A phenylalanine stands on a loop beside a run of three arginines, with a leucine-rich helix nearby. This is the site on our target, a GNAT acetyltransferase domain-containing protein from Pseudomonadota. All structures and binding outcomes here are computed predictions, and none has been measured.

Target: MAYCFQDDDSNVQHASTDEHQQRDEMSSAKESYRDLWLTEPSIPIFCRDWWLDATAGSGNWDVVLVKKGNRILAAMPYMIRRRFGMTVLTQPPLTPTLGPWLQPPDASLSPAERVAQENHLMQSLIDQLPAFDAFSQNWHYRHTNWLPFYWNGFRQTTRYTLVTDLRQPDKLWVNLQKNVHKHCKTASERYRVTIRDDLPLDDFLALNRMTFQRQGLTVPYSDAYVRSLDAACAKRGCRRYYIAVDPEGRHHAGCYFVWDENSAYGLMNGSDPALRHSGALSLCFWHALRDAAQVANQFDFEGSMIEPIERFLRYFGTVQKPYFYISKTPSRLLRLREGLLSVVGRAR

Starting minibinder: GDDDTTDDDKAQARSMQKDIVAAARRVAAAEISGSGEAPAFMSDLRSLVMDYVKFRLGLPEIDDDDGIDNIARSLVDAVLKQIAAS

Computed backbone of the complex, before any changes:
Amino acid sequence: MAYCFQDDDSNVQHASTDEHQQRDEMSSAKESYRDLWLTEPSIPIFCRDWWLDATAGSGNWDVVLVKKGNRILAAMPYMIRRRFGMTVLTQPPLTPTLGPWLQPPDASLSPAERVAQENHLMQSLIDQLPAFDAFSQNWHYRHTNWLPFYWNGFRQTTRYTLVTDLRQPDKLWVNLQKNVHKHCKTASERYRVTIRDDLPLDDFLALNRMTFQRQGLTVPYSDAYVRSLDAACAKRGCRRYYIAVDPEGRHHAGCYFVWDENSAYGLMNGSDPALRHSGALSLCFWHALRDAAQVANQFDFEGSMIEPIERFLRYFGTVQKPYFYISKTPSRLLRLREGLLSVVGRAR
Amino acid sequence: GDDDTTDDDKAQARSMQKDIVAAARRVAAAEISGSGEAPAFMSDLRSLVMDYVKFRLGLPEIDDDDGIDNIARSLVDAVLKQIAAS
Repeated sequence: MAYCFQDDDSNVQHASTDEHQQRDEMSSAKESYRDLWLTEPSIPIFCRDWWLDATAGSGNWDVVLVKKGNRILAAMPYMIRRRFGMTVLTQPPLTPTLGPWLQPPDASLSPAERVAQENHLMQSLIDQLPAFDAFSQNWHYRHTNWLPFYWNGFRQTTRYTLVTDLRQPDKLWVNLQKNVHKHCKTASERYRVTIRDDLPLDDFLALNRMTFQRQGLTVPYSDAYVRSLDAACAKRGCRRYYIAVDPEGRHHAGCYFVWDENSAYGLMNGSDPALRHSGALSLCFWHALRDAAQVANQFDFEGSMIEPIERFLRYFGTVQKPYFYISKTPSRLLRLREGLLSVVGRAR
Repeated sequence: GDDDTTDDDKAQARSMQKDIVAAARRVAAAEISGSGEAPAFMSDLRSLVMDYVKFRLGLPEIDDDDGIDNIARSLVDAVLKQIAAS
């Protein structure tokens, strides 16, 4: 679960009818990228134009493309943030990965030719990036090559996610660790918890807030932000959330997941700390795995670098997948230094 | 005045700056007195400066980034030097 201080009250900007403005370099690339996912479903849900409209806002993201005629061979979307006089290219909250999309290689290419093509396409994407003070993105774990970014002064840190294979639905239950079996039995049999999919989003958001409050953290997104994203996902039938409820009407836990044609992703969850002993969160995750198997080939729990969370996610029949955090911070230290040092003389 | 920076963001930045200055003065005082607490105070200062850099860039969840680490270390050094000179 991401921790973020971002303000996401930005409104969706309606497109101008001025024909000359639509020929703007940024408008032209976004226009070409619109709906590409409909013919290229290998574009992950988080990289899709409508997702970025719902999260970043239509005026706050852009895309660089590699084209051959009318065909798009590669794309890299990014969120644009301008803060304290600095330009940052990044990803919005609740968007666990962005990064390049490369057209799937021709089956006739040798392994060496595939790498050469990847390197060429990635270099072309890098050349088109606007000027920035910082770049920061997590890439989908499908990427195993970032060398053109290394050659252009970017840095990489390996992070880990945890992914459950959904292709053998009859094996899902048996592949869970024994303590998950116990959690699920405790919730359903002792506490008579049931899983509801018909409760309002605000009830789920209340559980999500409790998880941040328990950790002493500020929720990194507003309710309005989540409602915008939820509406976009609901319109497309690509999300589900559950709330675990007992006979007294108490809400024990909830989870929220999204999917594309290839993968489901656990996006948010929450639990009431006073009711955590019921095991209801594990029951929610079991229902999510079972139902996601009807729509996707794998469930990505989004992982965590926080040790107790990583340990818990391992109980769900997961396989660890490394993924790249890609960054570049060309020095604009002077603005940060001047702002901070001006306060040193005034503070008492 | 650029952009996406809200009044709440500006207030938060000022609050973080105050916390950094207070933490830096504790380090300086502990180093002058030879206190055994100086390493712990330095660790607190580094953490506050790191959080400040991430906040100013709008990248609060970043861990293990050498570029941001270098910026933060440079700022810690600059703040401590200016306190020592005052």

The binder's N-terminal loop lies along target R82, R83 and F84. Its three helices meet the target helix around L340, and the loop after its second helix reaches the target's strands. Each variant is made from the incumbent, the best design so far, and compared with it.

Do D2→E, D9→N, Q17→E and F55→D reduce the binder's affinity for the target?

Prediction: Yes, they reduce it, and the starting design stays. Binder D9 forms a salt bridge with target R83, Q17 rests against target L340 and V343, and F55 covers target F84, while D2 only grazes target R82. The variant cannot be placed reliably. Losing a charge pair and putting carboxylates beside hydrophobic side chains could both hurt, but no edit is isolated.

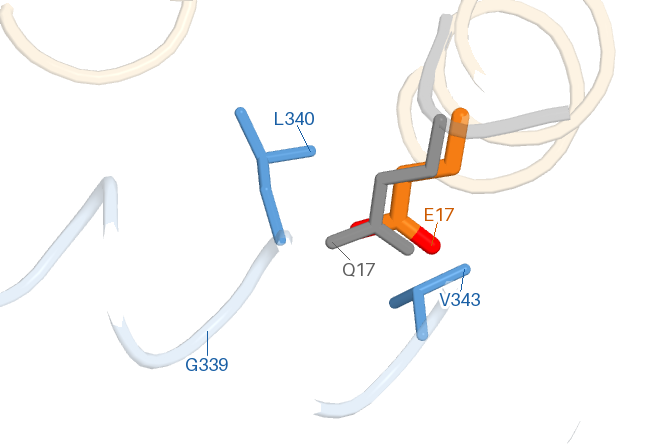
Q17→E near target G339, L340 and V343, with the old side chain gray, the new one orange and target residues blue. Here and below, any dashes link polar atoms that lie close in one sampled model; only those that persist from model to model count as bonds in the text.

What happens to affinity when D4→E and Y52→S are introduced?

Prediction: Affinity rises, and this variant becomes the incumbent. In the N-terminal loop, E4 keeps the backbone pairing with target R82 and adds salt bridges to target R81 and R83, plausibly through glutamate's longer reach. In helix 2, S52 gives up the tyrosine's contact with target L340. The pose also shifts, so neither edit can take sole credit.

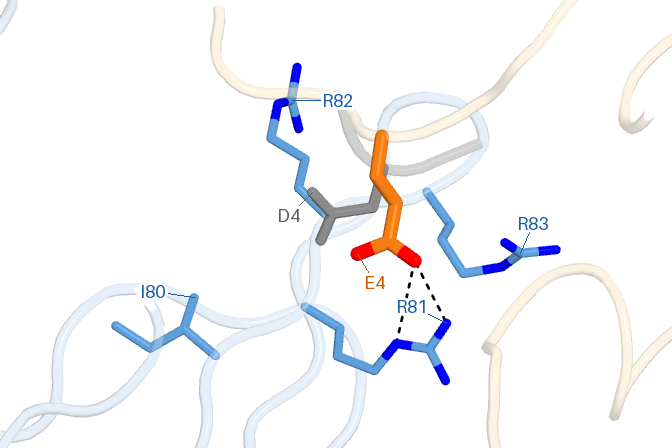
D4→E beside target I80, R81, R82 and R83.

Would you keep the variant with T5→V and L75→F, or drop it?

Prediction: Drop it; binding suffers. Valine lacks the hydroxyl of T5, and the hydrogen bond to the backbone of target F84 disappears, as do those from binder D3 to target F84 and G85. In helix 3, F75 retains target L340 and L341 and adds V344. The extra packing may not repay the loop's lost hydrogen bonds.

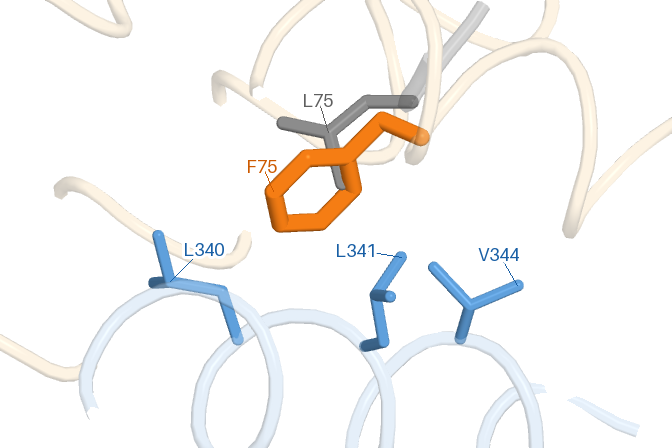
L75→F with target L340, L341 and V344.

Should I prioritize D2→E with D64→E when choosing which binders to make?

Prediction: No, deprioritize the pair; binding falls sharply. D2 hardly engages the target, whereas D64, in the loop after helix 2, pairs with target R155 and touches L333. Both edits preserve charge, so side-chain length may matter, but the variant has no dependable pose to show how.

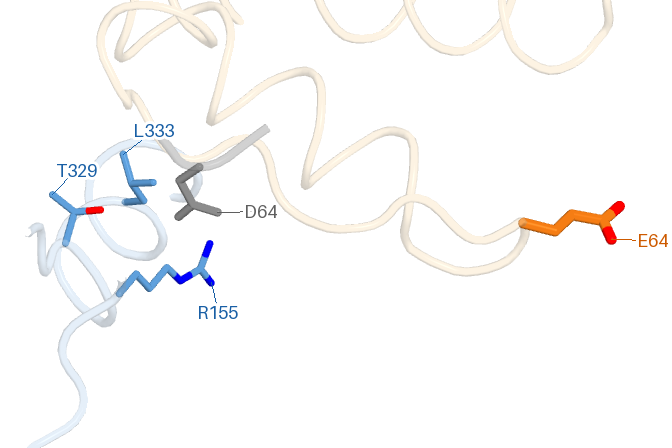
D64→E, overlaid on the earlier pose, with target R155, T329 and L333.

Do I20→R and R56→A reduce affinity?

Prediction: Yes, they reduce it greatly. I20 in helix 1 sits against target L340, and R56 in helix 2 lies against target F84 and L336. The variant's placement is too uncertain to give new contacts. One edit probably forces a charge onto a hydrophobic surface, while the other removes most of a packing side chain.

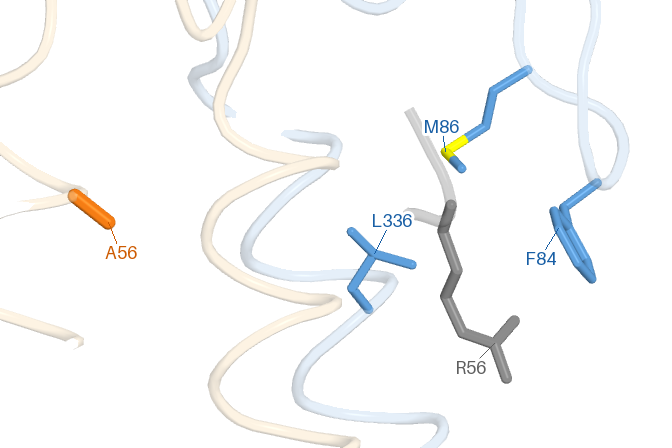
R56→A, overlaid on the earlier pose, with target F84, M86 and L336.

What happens to affinity with S52→Y and R56→M?

Prediction: Affinity rises, and both edits join E4 in the incumbent. The restored tyrosine regains target L340, where serine has no lasting contact. M56 keeps the packing against target F84 and L336, and its backbone hydrogen-bonds to target R83. A long, uncharged side chain seems suited to this hydrophobic patch, though the two contributions cannot be separated.

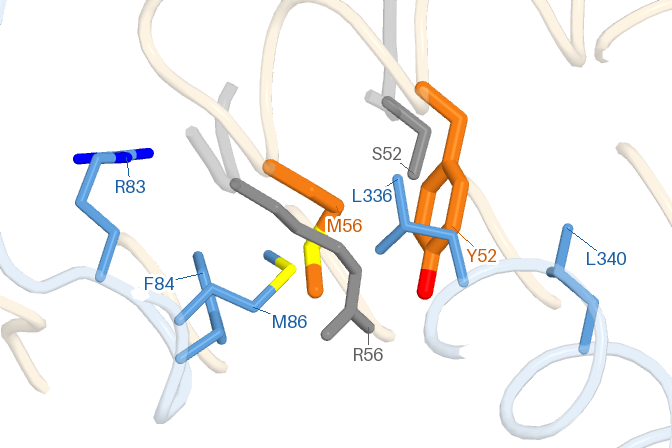
R56→M and S52→Y with target R83, F84, M86, L336 and L340.

Would you keep or drop the variant carrying E4→D and F55→L?

Prediction: Drop it; binding weakens. D4 holds the salt bridge to target R81 and the backbone pairing with R82, but no longer reaches R83. In helix 2, L55 preserves its backbone hydrogen bond to target R83 but loses the contact with target F84. The shorter acid, the missing aromatic ring or both may be responsible.

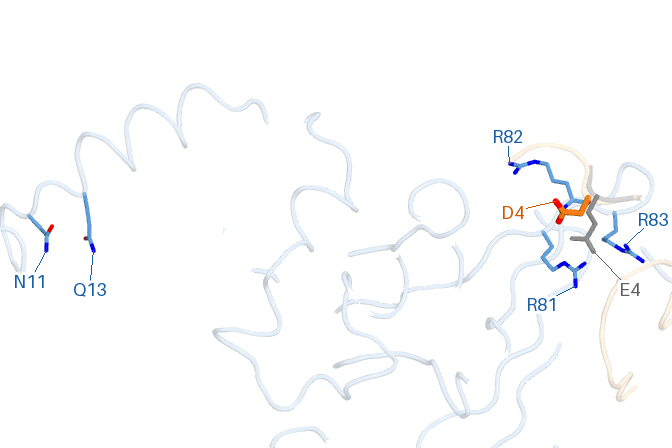
E4→D with target N11, Q13, R81, R82 and R83.

Should I prioritize T5→Y with L57→G?

Prediction: No; binding falls steeply. Y5 still touches target F84 but loses threonine's hydrogen bond. L57, at the end of helix 2, nestles among target M86, V88 and A134, a patch glycine scarcely reaches. Binder E4 also loses target R83. Glycine probably leaves a gap and may loosen the helix, although the loop edit could share the blame.

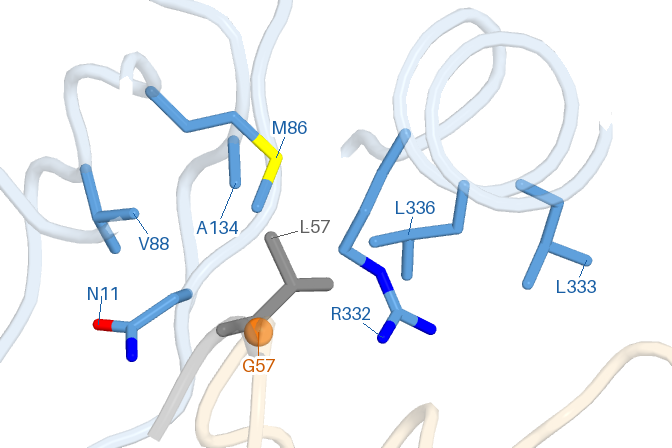
L57→G amid target residues including M86, V88, A134 and R332.

Do D3→Y and E4→Q reduce affinity?

Prediction: Yes, by a large margin. D3 hydrogen-bonds to the backbone of target F84 and G85, whereas Y3 merely brushes target R82. Q4 keeps the backbone pairing and finds target N60, but loses both salt bridges, and the pose moves. This arginine-rich target strand appears to favor acidic partners.

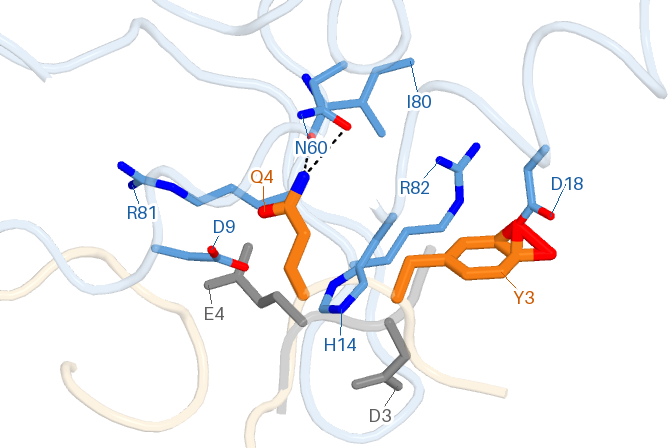
D3→Y and E4→Q near target residues including N60, I80, R81 and R82.

What happens to affinity when E61→A and V79→I enter the binder?

Prediction: Affinity falls. Loop residue E61 pairs with target R159 and leans on Y325, while alanine makes no consistent contact. In helix 3, V79 only skims target V344, and the larger I79 reaches target L340. The pose shifts, and the added packing may not offset the loss of a loop anchor.

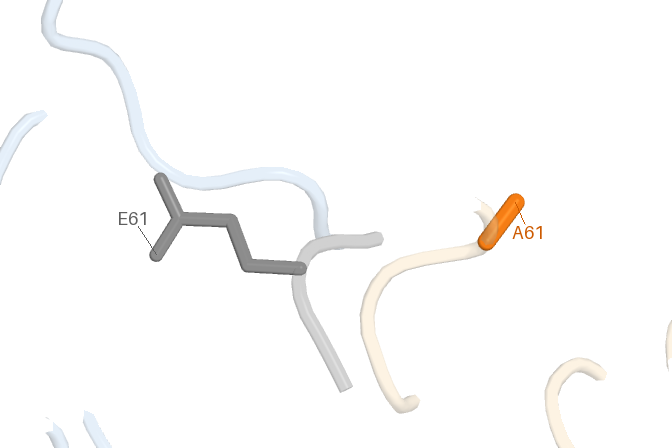
E61→A, with the old binder overlaid on the new pose and no target residue near enough to draw.

Would you keep the variant with L59→I and P60→Y, or drop it?

Prediction: Drop it; binding suffers badly. Just past helix 2, L59 lies across target V88, T90 and S136. Isoleucine holds none of these in the altered pose, perhaps because it branches closer to the backbone. Binder P60 has no stable contact and Y60 only grazes target R83, but removing proline could also reshape the loop.

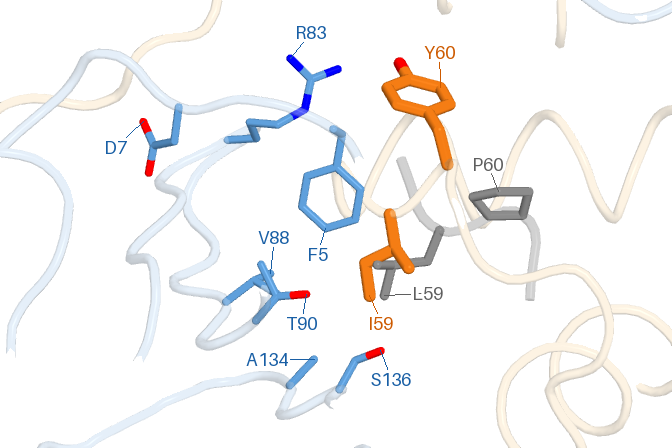
L59→I and P60→Y with target residues including R83, V88, T90 and S136.

Should I prioritize the combination of K10→R, E61→F, N70→E and A78→D?

Prediction: Yes, prioritize it; binding rises, and all four edits pass into the incumbent. In helix 3, E70 trades asparagine's hydrogen bond to target R337 for a salt bridge with target R155. D78, replacing a barely engaged alanine, pairs with target R337 and contacts L341. F61 leaves target R159 and Y325 for target P220, while position 10 in helix 1 still only brushes target F84.

Matching acids to arginines and a ring to proline plausibly helps, but the pose shifts and no edit is tested alone. The salt bridges from binder E61 to target R159 and from binder E4 to target R83 both vanish, so neither seems essential.

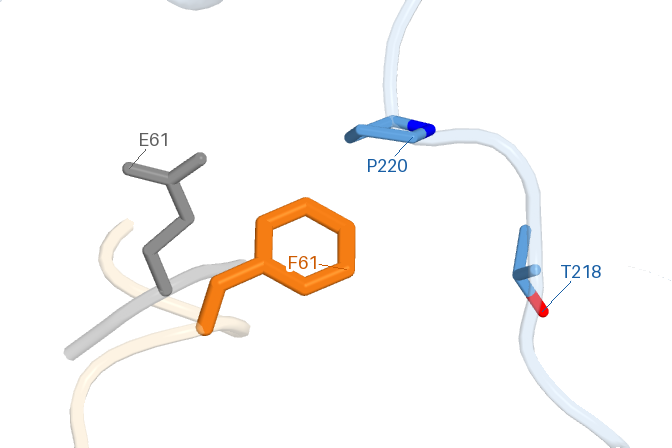
E61→F by target T218 and P220, with the old binder overlaid on the new pose.

Do D3→M and T5→Q reduce affinity?

Prediction: Yes, they reduce it severely. M3 loses aspartate's contact with target R83 and its hydrogen bond to the backbone of target G85. Q5 preserves threonine's contacts with target F84. Binder E4, though unedited, loses its salt bridge to target R81 and its hydrogen bonds to R82, suggesting that these loop residues hold one another in place.

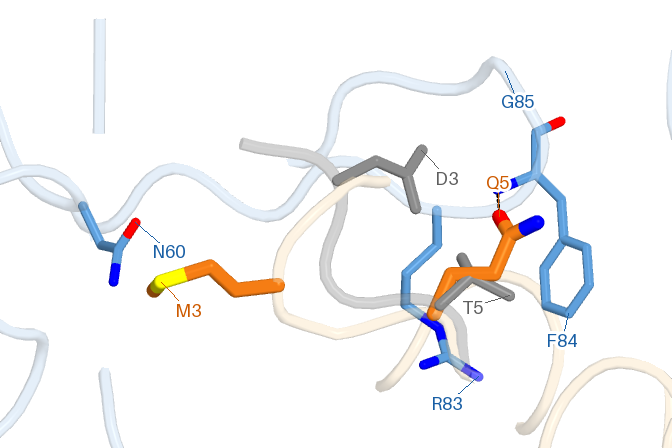
D3→M and T5→Q by target N60, R83, F84 and G85, with the old binder overlaid on the new pose.

What happens to affinity with Q17→V, L75→W, D78→W and I83→L?

Prediction: Affinity falls. Q17 in helix 1 and the three helix 3 residues together cover target R337, L340, L341, V343 and V344. In the shifted pose, none of their replacements holds a contact, and the salt bridge to target R337 is gone. Two tryptophans may be too bulky for these closely packed helices.

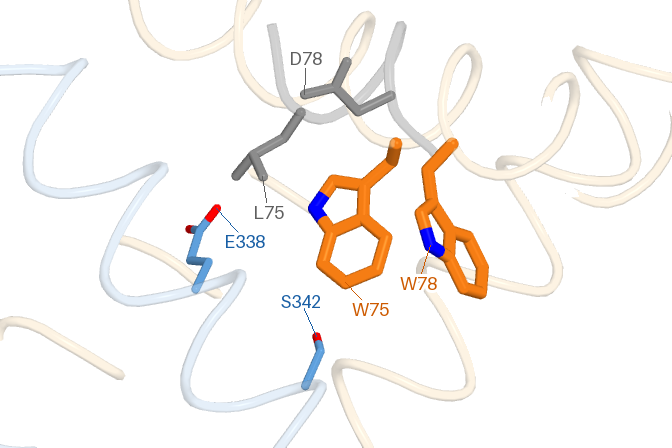
L75→W and D78→W by target E338 and S342, with the old binder overlaid on the new pose.

The best design overall carries D4→E, K10→R, R56→M, E61→F, N70→E and A78→D, with Y52 restored. It is predicted to bind far better than the start, and its interface is modelled with confidence.

Final design: GDDETTDDDRAQARSMQKDIVAAARRVAAAEISGSGEAPAFMSDLRSLVMDYVKFMLGLPFIDDDDGIDEIARSLVDDVLKQIAAS

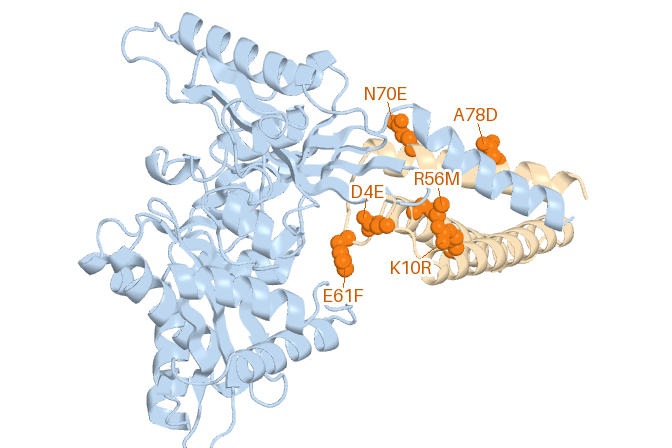
The final complex, with the target pale blue, the binder pale orange and side chains that differ from the start as orange spheres.

The predictions favor an acidic N-terminal loop along target R81 to G85, with aspartate at binder position 3, glutamate at 4 and a hydrogen-bonding threonine at 5. They favor hydrophobic cover for target F84, L336 and L340, supplied by binder I20, Y52, F55, M56 and L75, along with leucines at 57 and 59 against the strand bearing target V88. Around that core, they favor acids at binder positions 70 and 78 facing target R155 and R337, and an aromatic ring at 61 by target P220.

Because every variant combines edits, these preferences remain inferences. The predictions argue against neutralizing binder positions 3 and 4, adding charge at 20 or 55, removing the side chain at 57, altering L59 and P60, lengthening D64, or crowding 75 and 78 with large rings.